# A nanobody against the helices of a Uup C-terminal domain protein

Our target is an ABC transporter Uup C-terminal domain-containing protein from Synergistota, and the sequence we have may be just one domain of it. The site is mostly helical, with a short stretch of loop, and mixes aromatic and aliphatic side chains with charged ones.

Here is the target: MSRAFTKDDDDAALMRERDDELRRLREWLAIQEKKRRFLEEDPKGQAIDEAQRVAWLESVRADIAKTLKQLEDLEKSEE

And here is our starting binder, a nanobody of 113 residues: QVQLVESGGGLVQPGRSLRLSCAASGYPFSLLWYAWYRQAPGKQRELVASITDKGSTNYADSVKGRFTISRDNGKNTVYLQMNSLKPEDTAVYYCNVHYEDYWGQGTQVTVSS

Predicted complex (target, then binder):
Amino acid sequence: MSRAFTKDDDDAALMRERDDELRRLREWLAIQEKKRRFLEEDPKGQAIDEAQRVAWLESVRADIAKTLKQLEDLEKSEE
Amino acid sequence: QVQLVESGGGLVQPGRSLRLSCAASGYPFSLLWYAWYRQAPGKQRELVASITDKGSTNYADSVKGRFTISRDNGKNTVYLQMNSLKPEDTAVYYCNVHYEDYWGQGTQVTVSS
Repeated sequence: MSRAFTKDDDDAALMRERDDELRRLREWLAIQEKKRRFLEEDPKGQAIDEAQRVAWLESVRADIAKTLKQLEDLEKSEE
Repeated sequence: QVQLVESGGGLVQPGRSLRLSCAASGYPFSLLWYAWYRQAPGKQRELVASITDKGSTNYADSVKGRFTISRDNGKNTVYLQMNSLKPEDTAVYYCNVHYEDYWGQGTQVTVSS
């Protein structure tokens, strides 16, 4: 089978790259959501310094918002 | 699936130092948060130190100024440098992905004259 790029081959490669990035972003989001819940719920009952907890929570929420925007943009690119 | 392996514990005299290591495998090390917890006999586990993926740290009041948590993303390893050790630091020390409920076997630190 010869190696050739056509419009259909290029489209398939772009779809695989998009699907890989969606998977990566969803995995990243799941990690960030676990961090957010941990900070909000304190499930281990250990006090984290309150100022530090607030700063970390702000950082995690910003990361989540950025990731959600990236997912939204990438998911709409198929339309 | 995560594997955390703690090492570096031992028996030391008060005032001495130890360095604990936690080798992590099975997921993307650089994206995760890590913590050291400790548990003395008859006590609940307590947070000792934690470190974020961005390098920000938190310490229990009882260890501030004596203990330092660090991470080496190139070696997938988290460290706890413990200086000026006291008998009350005697405990099993556990490495943990800070927001997960996964615990290894721990490493024993005993501070005794």

Every structure and every effect on binding here is computed, not measured, and reflects how a model judges the interface. Each candidate is built on the best design so far, which I call the parent sequence, and compared with it. Numbering runs sequentially along each chain, with no antibody scheme.

## CDR1 and CDR2 against the helices

We look first at K54Y, in CDR2, and the predicted call is that it reduces binding. In the parent sequence, the binder's Lys54 forms a salt bridge with the target's Asp63. Tyrosine has no positive charge to offer, which may be the reason, though the model cannot place this candidate reliably. We keep lysine.

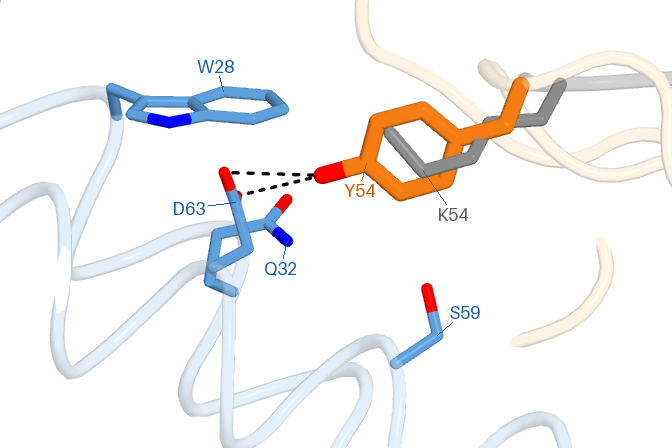
Here is K54Y, with the old side chain in gray, the new one in orange, and target residues Trp28, Gln32, Ser59 and Asp63 in blue. These views use one predicted model apiece and draw its polar contacts as dashes; the description keeps to bonds found in a majority of the models.

So here's the deal with L32M, in CDR1: it is predicted to bind about the same. The binder's Leu32 rests against the target's Ile31, while methionine only grazes it. That suggests this hydrophobic contact has some slack. The parent sequence stays.

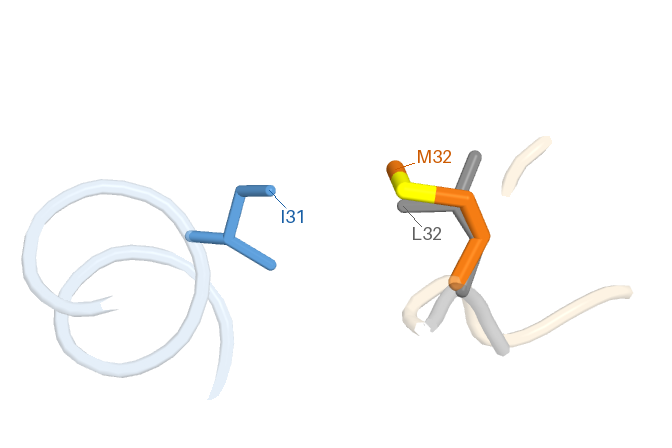
L32M is shown beside the target's Ile31.

Under W33D, predicted binding is impaired. The binder's Trp33 lies against the target's Lys35, Leu39, Trp56 and Val60. Aspartate keeps only Lys35, adding a salt bridge to it, and contacts around the target's Gln46 and Gln52 reshuffle. Apparently a new charge pair cannot replace that broad hydrophobic surface, so tryptophan stays.

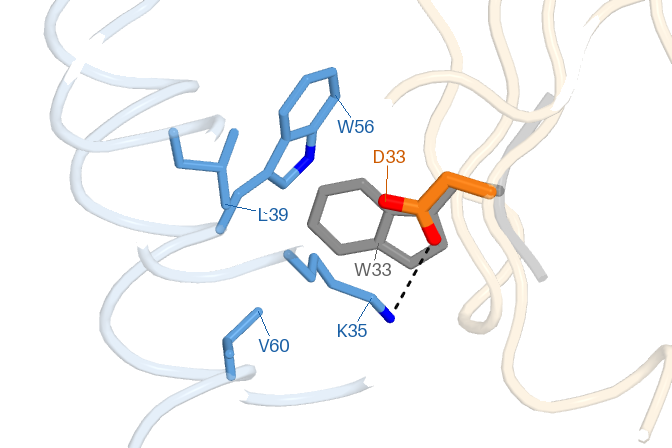
W33D is shown among the target's Lys35, Leu39, Trp56 and Val60.

What L32M/D53Y/N58S does to modelled binding is weaken it. In the parent sequence, Leu32 touches the target's Ile31, Asp53 pairs with its Lys35, and Asn58 leans on its Trp56. The candidate's placement is too uncertain to give new contacts. Since L32M alone is neutral, suspicion falls on the other mutations, but we cannot separate them. None is kept.

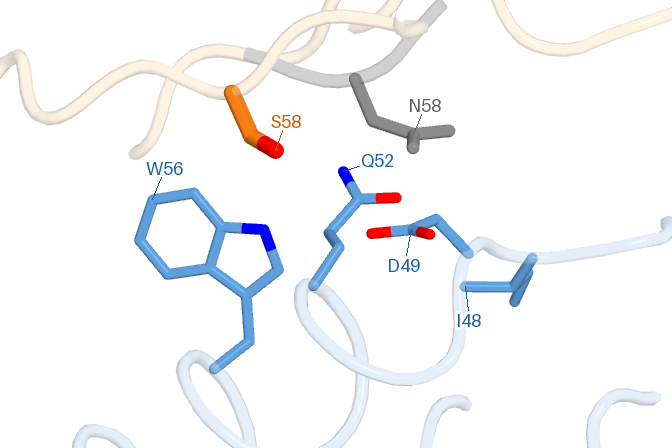
N58S appears with the target's Ile48, Asp49, Gln52 and Trp56.

Swap in D53L/T57V/E100P and we get a far weaker predicted binder, with no dependable binding geometry. The binder's Thr57 only skims the target, but its Asp53 and Glu100 form salt bridges with the target's Lys35 and Lys34, respectively. Both charges disappear, and proline may also distort the CDR3 backbone where it hydrogen-bonds to the target's Lys44. Any of these could contribute, and we discard the set.

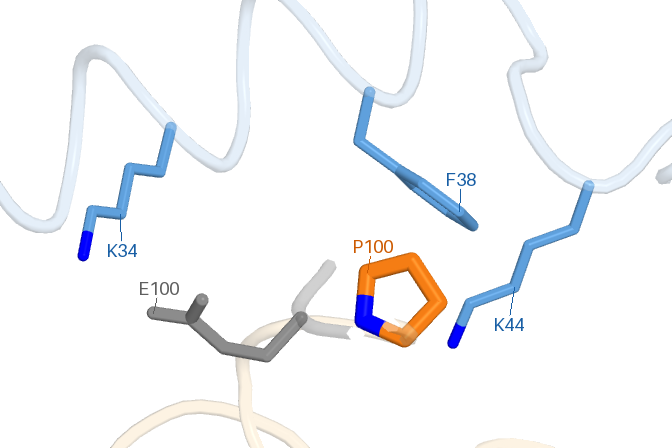
E100P, with the candidate laid onto the parent sequence's pose, is shown near the target's Lys34, Phe38 and Lys44.

With D53Y alone, the computed association is weaker than in the parent sequence. So this mutation is enough to cause a predicted loss without its earlier companions. We cannot say where the tyrosine settles, but giving up the salt bridge to the target's Lys35 is a plausible cause. Aspartate stays.

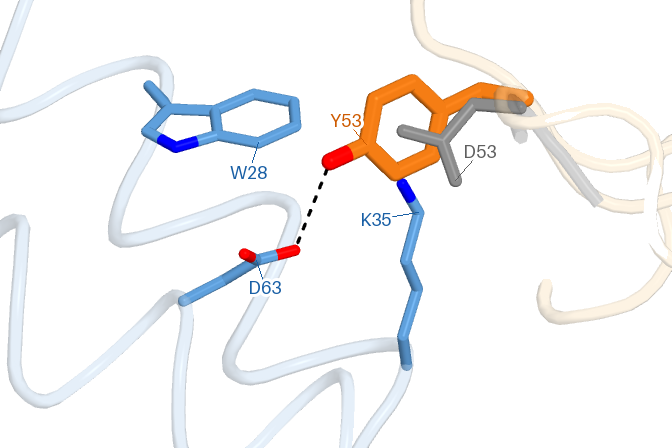
D53Y is shown with the target's Trp28, Lys35 and Asp63.

## Around the target's Trp56 and Lys35

Now we look at S50M/T52Y/N96Y, and the prediction is reduced binding. The binder's Ser50 brushes the target's Trp56, Thr52 sits against that same ring, and Asn96 hydrogen-bonds to the target's Lys44. Every replacement is bulkier, so crowding is a reasonable guess, though there is no trustworthy pose to check it against. We keep none of them.

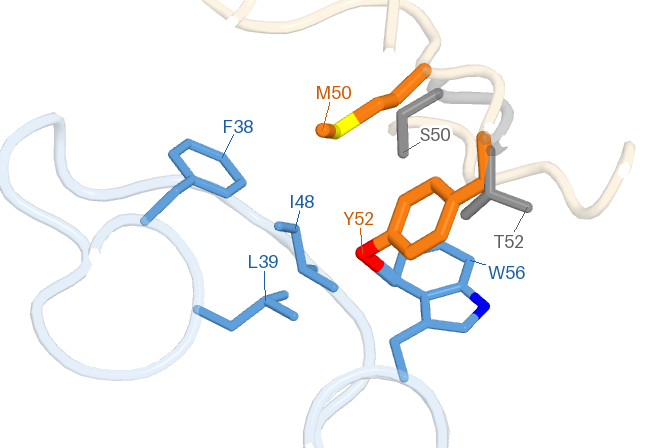
T52Y and S50M appear with the target's Phe38, Leu39, Ile48 and Trp56.

Here's the story with D53M: it is predicted to bind far worse, and the model cannot settle on how it docks. Methionine is flexible where tyrosine is bulky and aromatic, yet neither can form a salt bridge with the target's Lys35. I infer that the binder's position 53 favors a short, negatively charged side chain, and Asp53 remains.

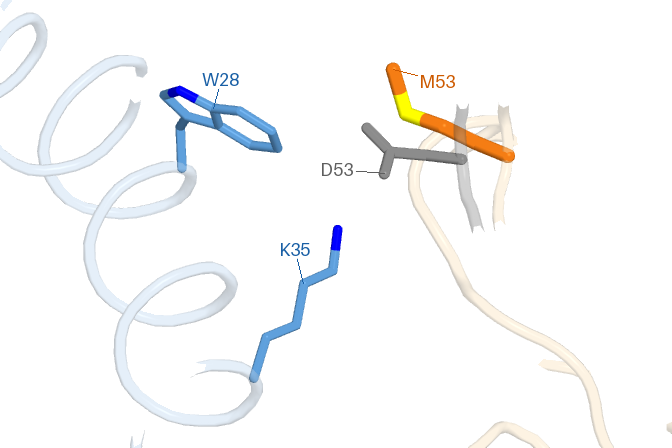
D53M is shown beside the target's Trp28 and Lys35.

## The helix from Trp28 to Phe38

Under Y99H, in CDR3, predicted binding is improved. The binder's Tyr99 lies against the target's Lys34, Lys35 and Phe38, and histidine keeps those same partners. Elsewhere, the binder's Leu47 loses a backbone hydrogen bond to the target's Gln46. The smaller ring may fit more comfortably, but the contacts do not explain the gain. His99 goes into the parent sequence.

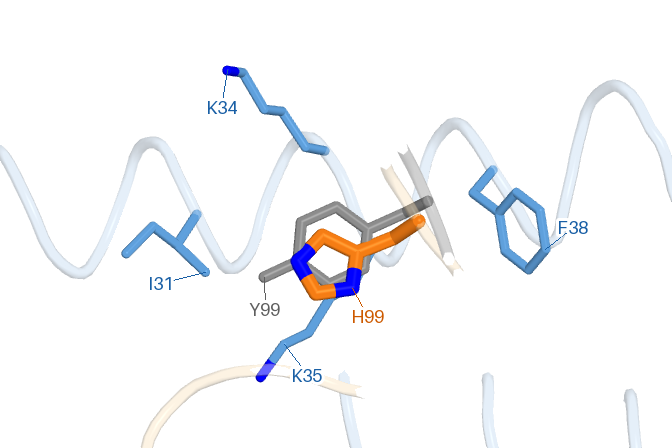
Y99H is shown among the target's Ile31, Lys34, Lys35 and Phe38.

What L31I does to predicted binding is leave it about as is. The binder's Leu31 touches the target's Trp28 and makes a backbone hydrogen bond to its Lys35. Isoleucine preserves both and also reaches the target's Ile31. Either branched hydrophobic side chain seems to serve, and an added contact need not be an advantage. We stay with leucine.

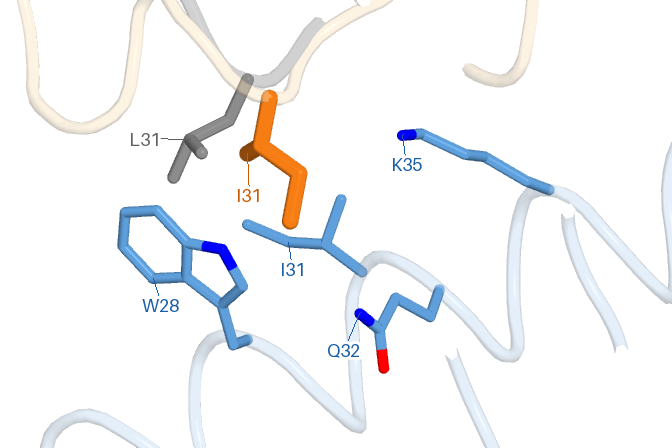
L31I appears with the target's Trp28, Ile31, Gln32 and Lys35.

Swap in E100D and the nanobody ends up a stronger predicted binder. Both acids lie against the target's Lys34 and form a salt bridge with it. Aspartate also recovers the backbone hydrogen bond to the target's Lys44, which the starting design has but the current parent sequence lacks. Perhaps the shorter side chain lets the loop sit better. We carry Asp100 forward alongside His99.

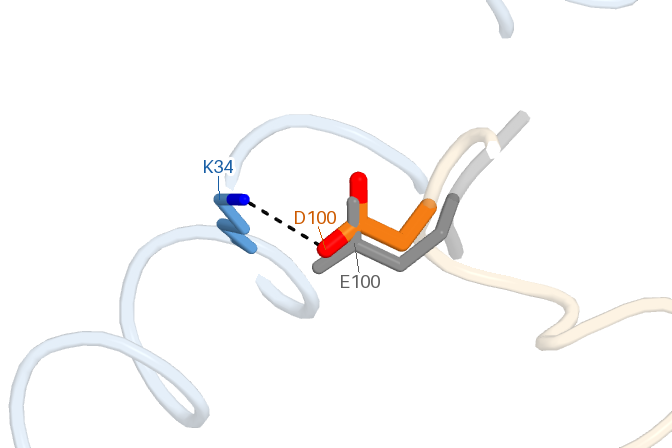
E100D is shown beside the target's Lys34.

## The target's Trp56, Phe38 and the loop between them

In the T52V candidate, the modelled association is far weaker than in the parent sequence. Threonine and valine are almost the same shape, and both rest on the target's Trp56, so the contacts leave this unexplained. The threonine hydroxyl might support the shape of CDR2 or suit its polar surroundings. The binder keeps Thr52.

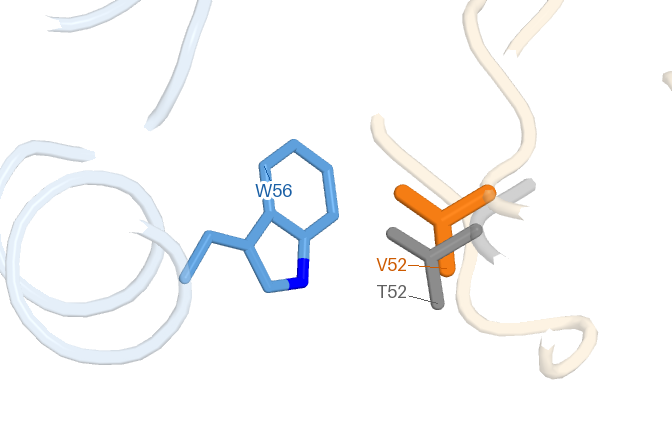
T52V is shown against the target's Trp56.

We turn to K54R/H98F/D100L, and the predicted call is enhanced binding. The binder's Arg54 keeps the salt bridge to the target's Asp63 and adds a hydrogen bond to its Ser59. Phe98 keeps histidine's contact with the target's Phe38 and extends to its Ile48, a hydrophobic pair well suited to a nonpolar ring. Leu100 still lies along the target's Lys34, without the salt bridge, and both CDR3 positions lose their backbone hydrogen bonds to the target's Lys44.

Elsewhere, the binder's Tyr37 gains a hydrogen bond to the target's Gln46, His99 loses touch with the target's Lys34, and Asp53 is no longer near the like charge of the target's Asp63. We cannot credit any single mutation, and all three enter the parent sequence.

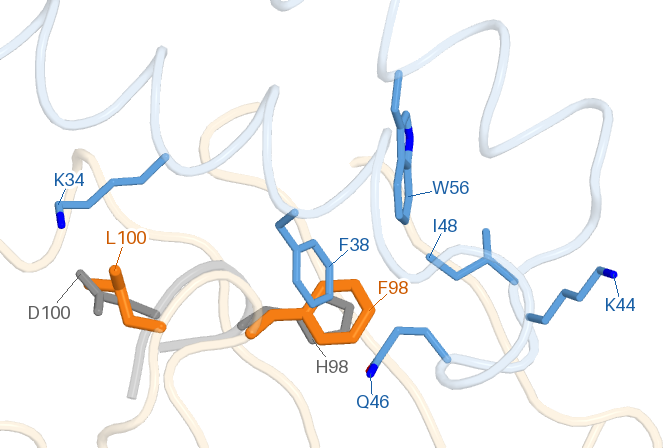
H98F and D100L appear with the target's Lys34, Phe38, Lys44, Gln46, Ile48 and Trp56.

So here's the deal with S56Y: it is predicted to bind far worse. The binder's Ser56 both touches the target's Trp56 and hydrogen-bonds to it, while tyrosine only touches it. The binder's Asn58 also loses contact with that ring, and its Asp53 is again close to the target's Asp63. The larger side chain seems to disturb how CDR2 sits, so serine stays.

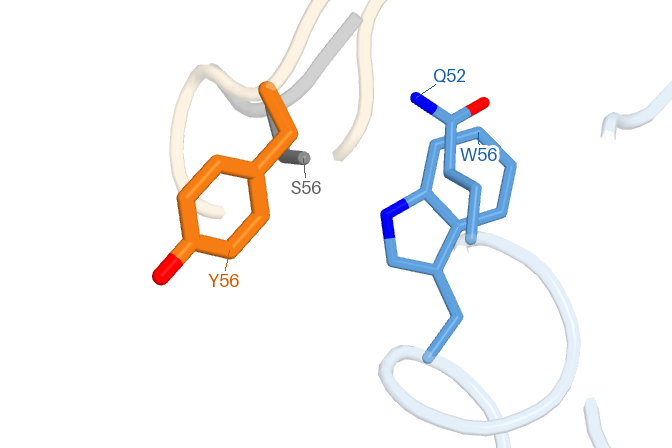
S56Y is shown with the target's Gln52 and Trp56.

Under T57I/F98L/L100F, computed binding is severely impaired. The binder's Ile57 has no steady target contact, where threonine has a faint one. Leu98 holds the target's Phe38 but loses its Ile48, and Phe100 stays on its Lys34. Contacts with the target's Lys44 return, and the binder's Tyr27 meets the target's Ile31, but Tyr37 loses its hydrogen bond to the target's Gln46. The lost reach to Ile48 may matter, though nothing isolates it. The parent sequence stands.

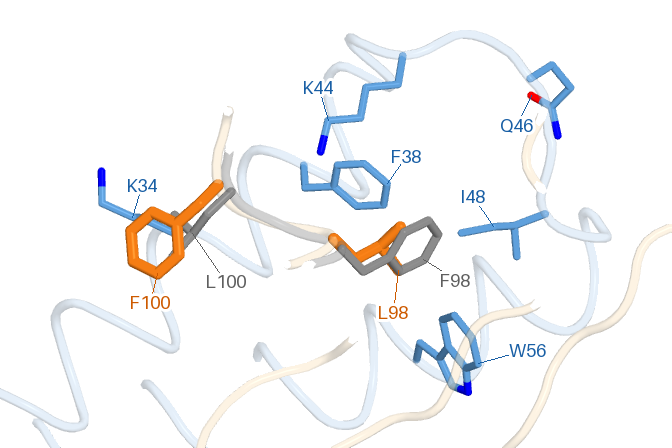
F98L and L100F are shown among the target's Lys34, Phe38, Lys44, Gln46, Ile48 and Trp56.

What T52L/D53R/N58M does to predicted binding is weaken it greatly, leaving no reliable pose. In the parent sequence, Thr52 and Asn58 both touch the target's Trp56, and Asn58 also meets its Ile48 and hydrogen-bonds to the backbone of its Asp49. Those polar side chains become hydrophobic, while arginine puts a positive charge where the binder's Asp53 pairs with the target's Lys35. Each is a plausible liability, and none is kept.

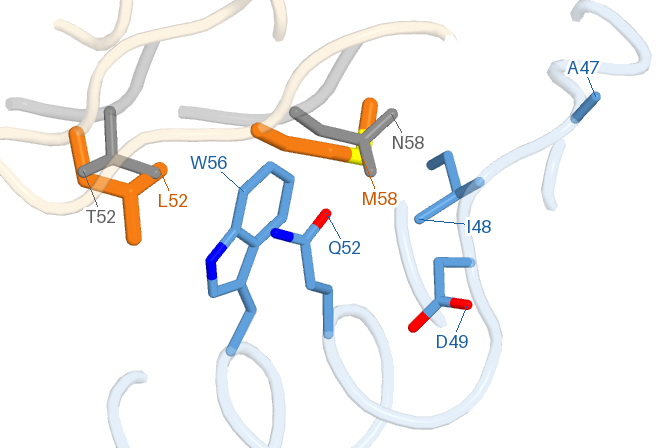
N58M and T52L appear with the target's Ala47, Ile48, Asp49, Gln52 and Trp56.

## The whole interface

The best design overall carries K54R/H98F/Y99H/E100L relative to the start. It is predicted to bind far better than the starting nanobody, with moderate confidence in the modelled interface.

Here is its sequence: QVQLVESGGGLVQPGRSLRLSCAASGYPFSLLWYAWYRQAPGKQRELVASITDRGSTNYADSVKGRFTISRDNGKNTVYLQMNSLKPEDTAVYYCNVFHLDYWGQGTQVTVSS

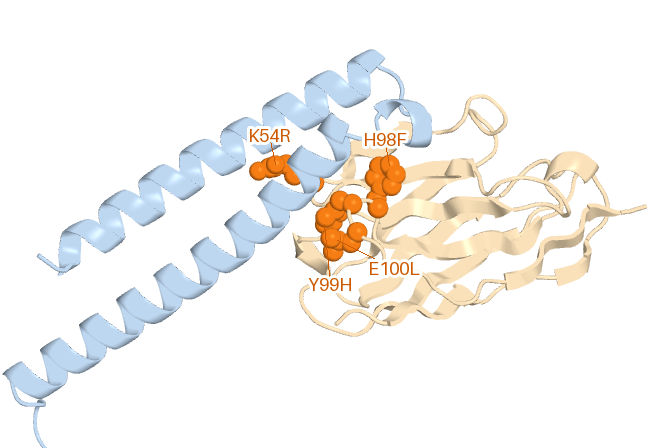
The whole complex shows the target in pale blue and the binder in pale orange, with side chains that differ from the start as orange spheres.

So what does this target want? The predictions favor a large aromatic at binder position 33, where tryptophan spans the target's Lys35, Leu39, Trp56 and Val60. Around that Trp56 they favor the binder's small polar Thr52 and Ser56, with Asn58 reaching the target's loop. They also favor matched charges: aspartate at 53 for the target's Lys35, and a positive side chain at 54 for its Asp63. Binder positions 31 and 32 tolerate the similar hydrophobic replacements tried.

In CDR3, the predictions favor histidine over tyrosine at 99 and, as part of a combination, phenylalanine at 98 against the target's Phe38 and Ile48. Position 100 lies along the target's Lys34 and apparently need not be charged. What they advise against is stripping the ring from 33, removing the charges at 53 or 54, making 52 hydrophobic, or putting a bulky ring at 56.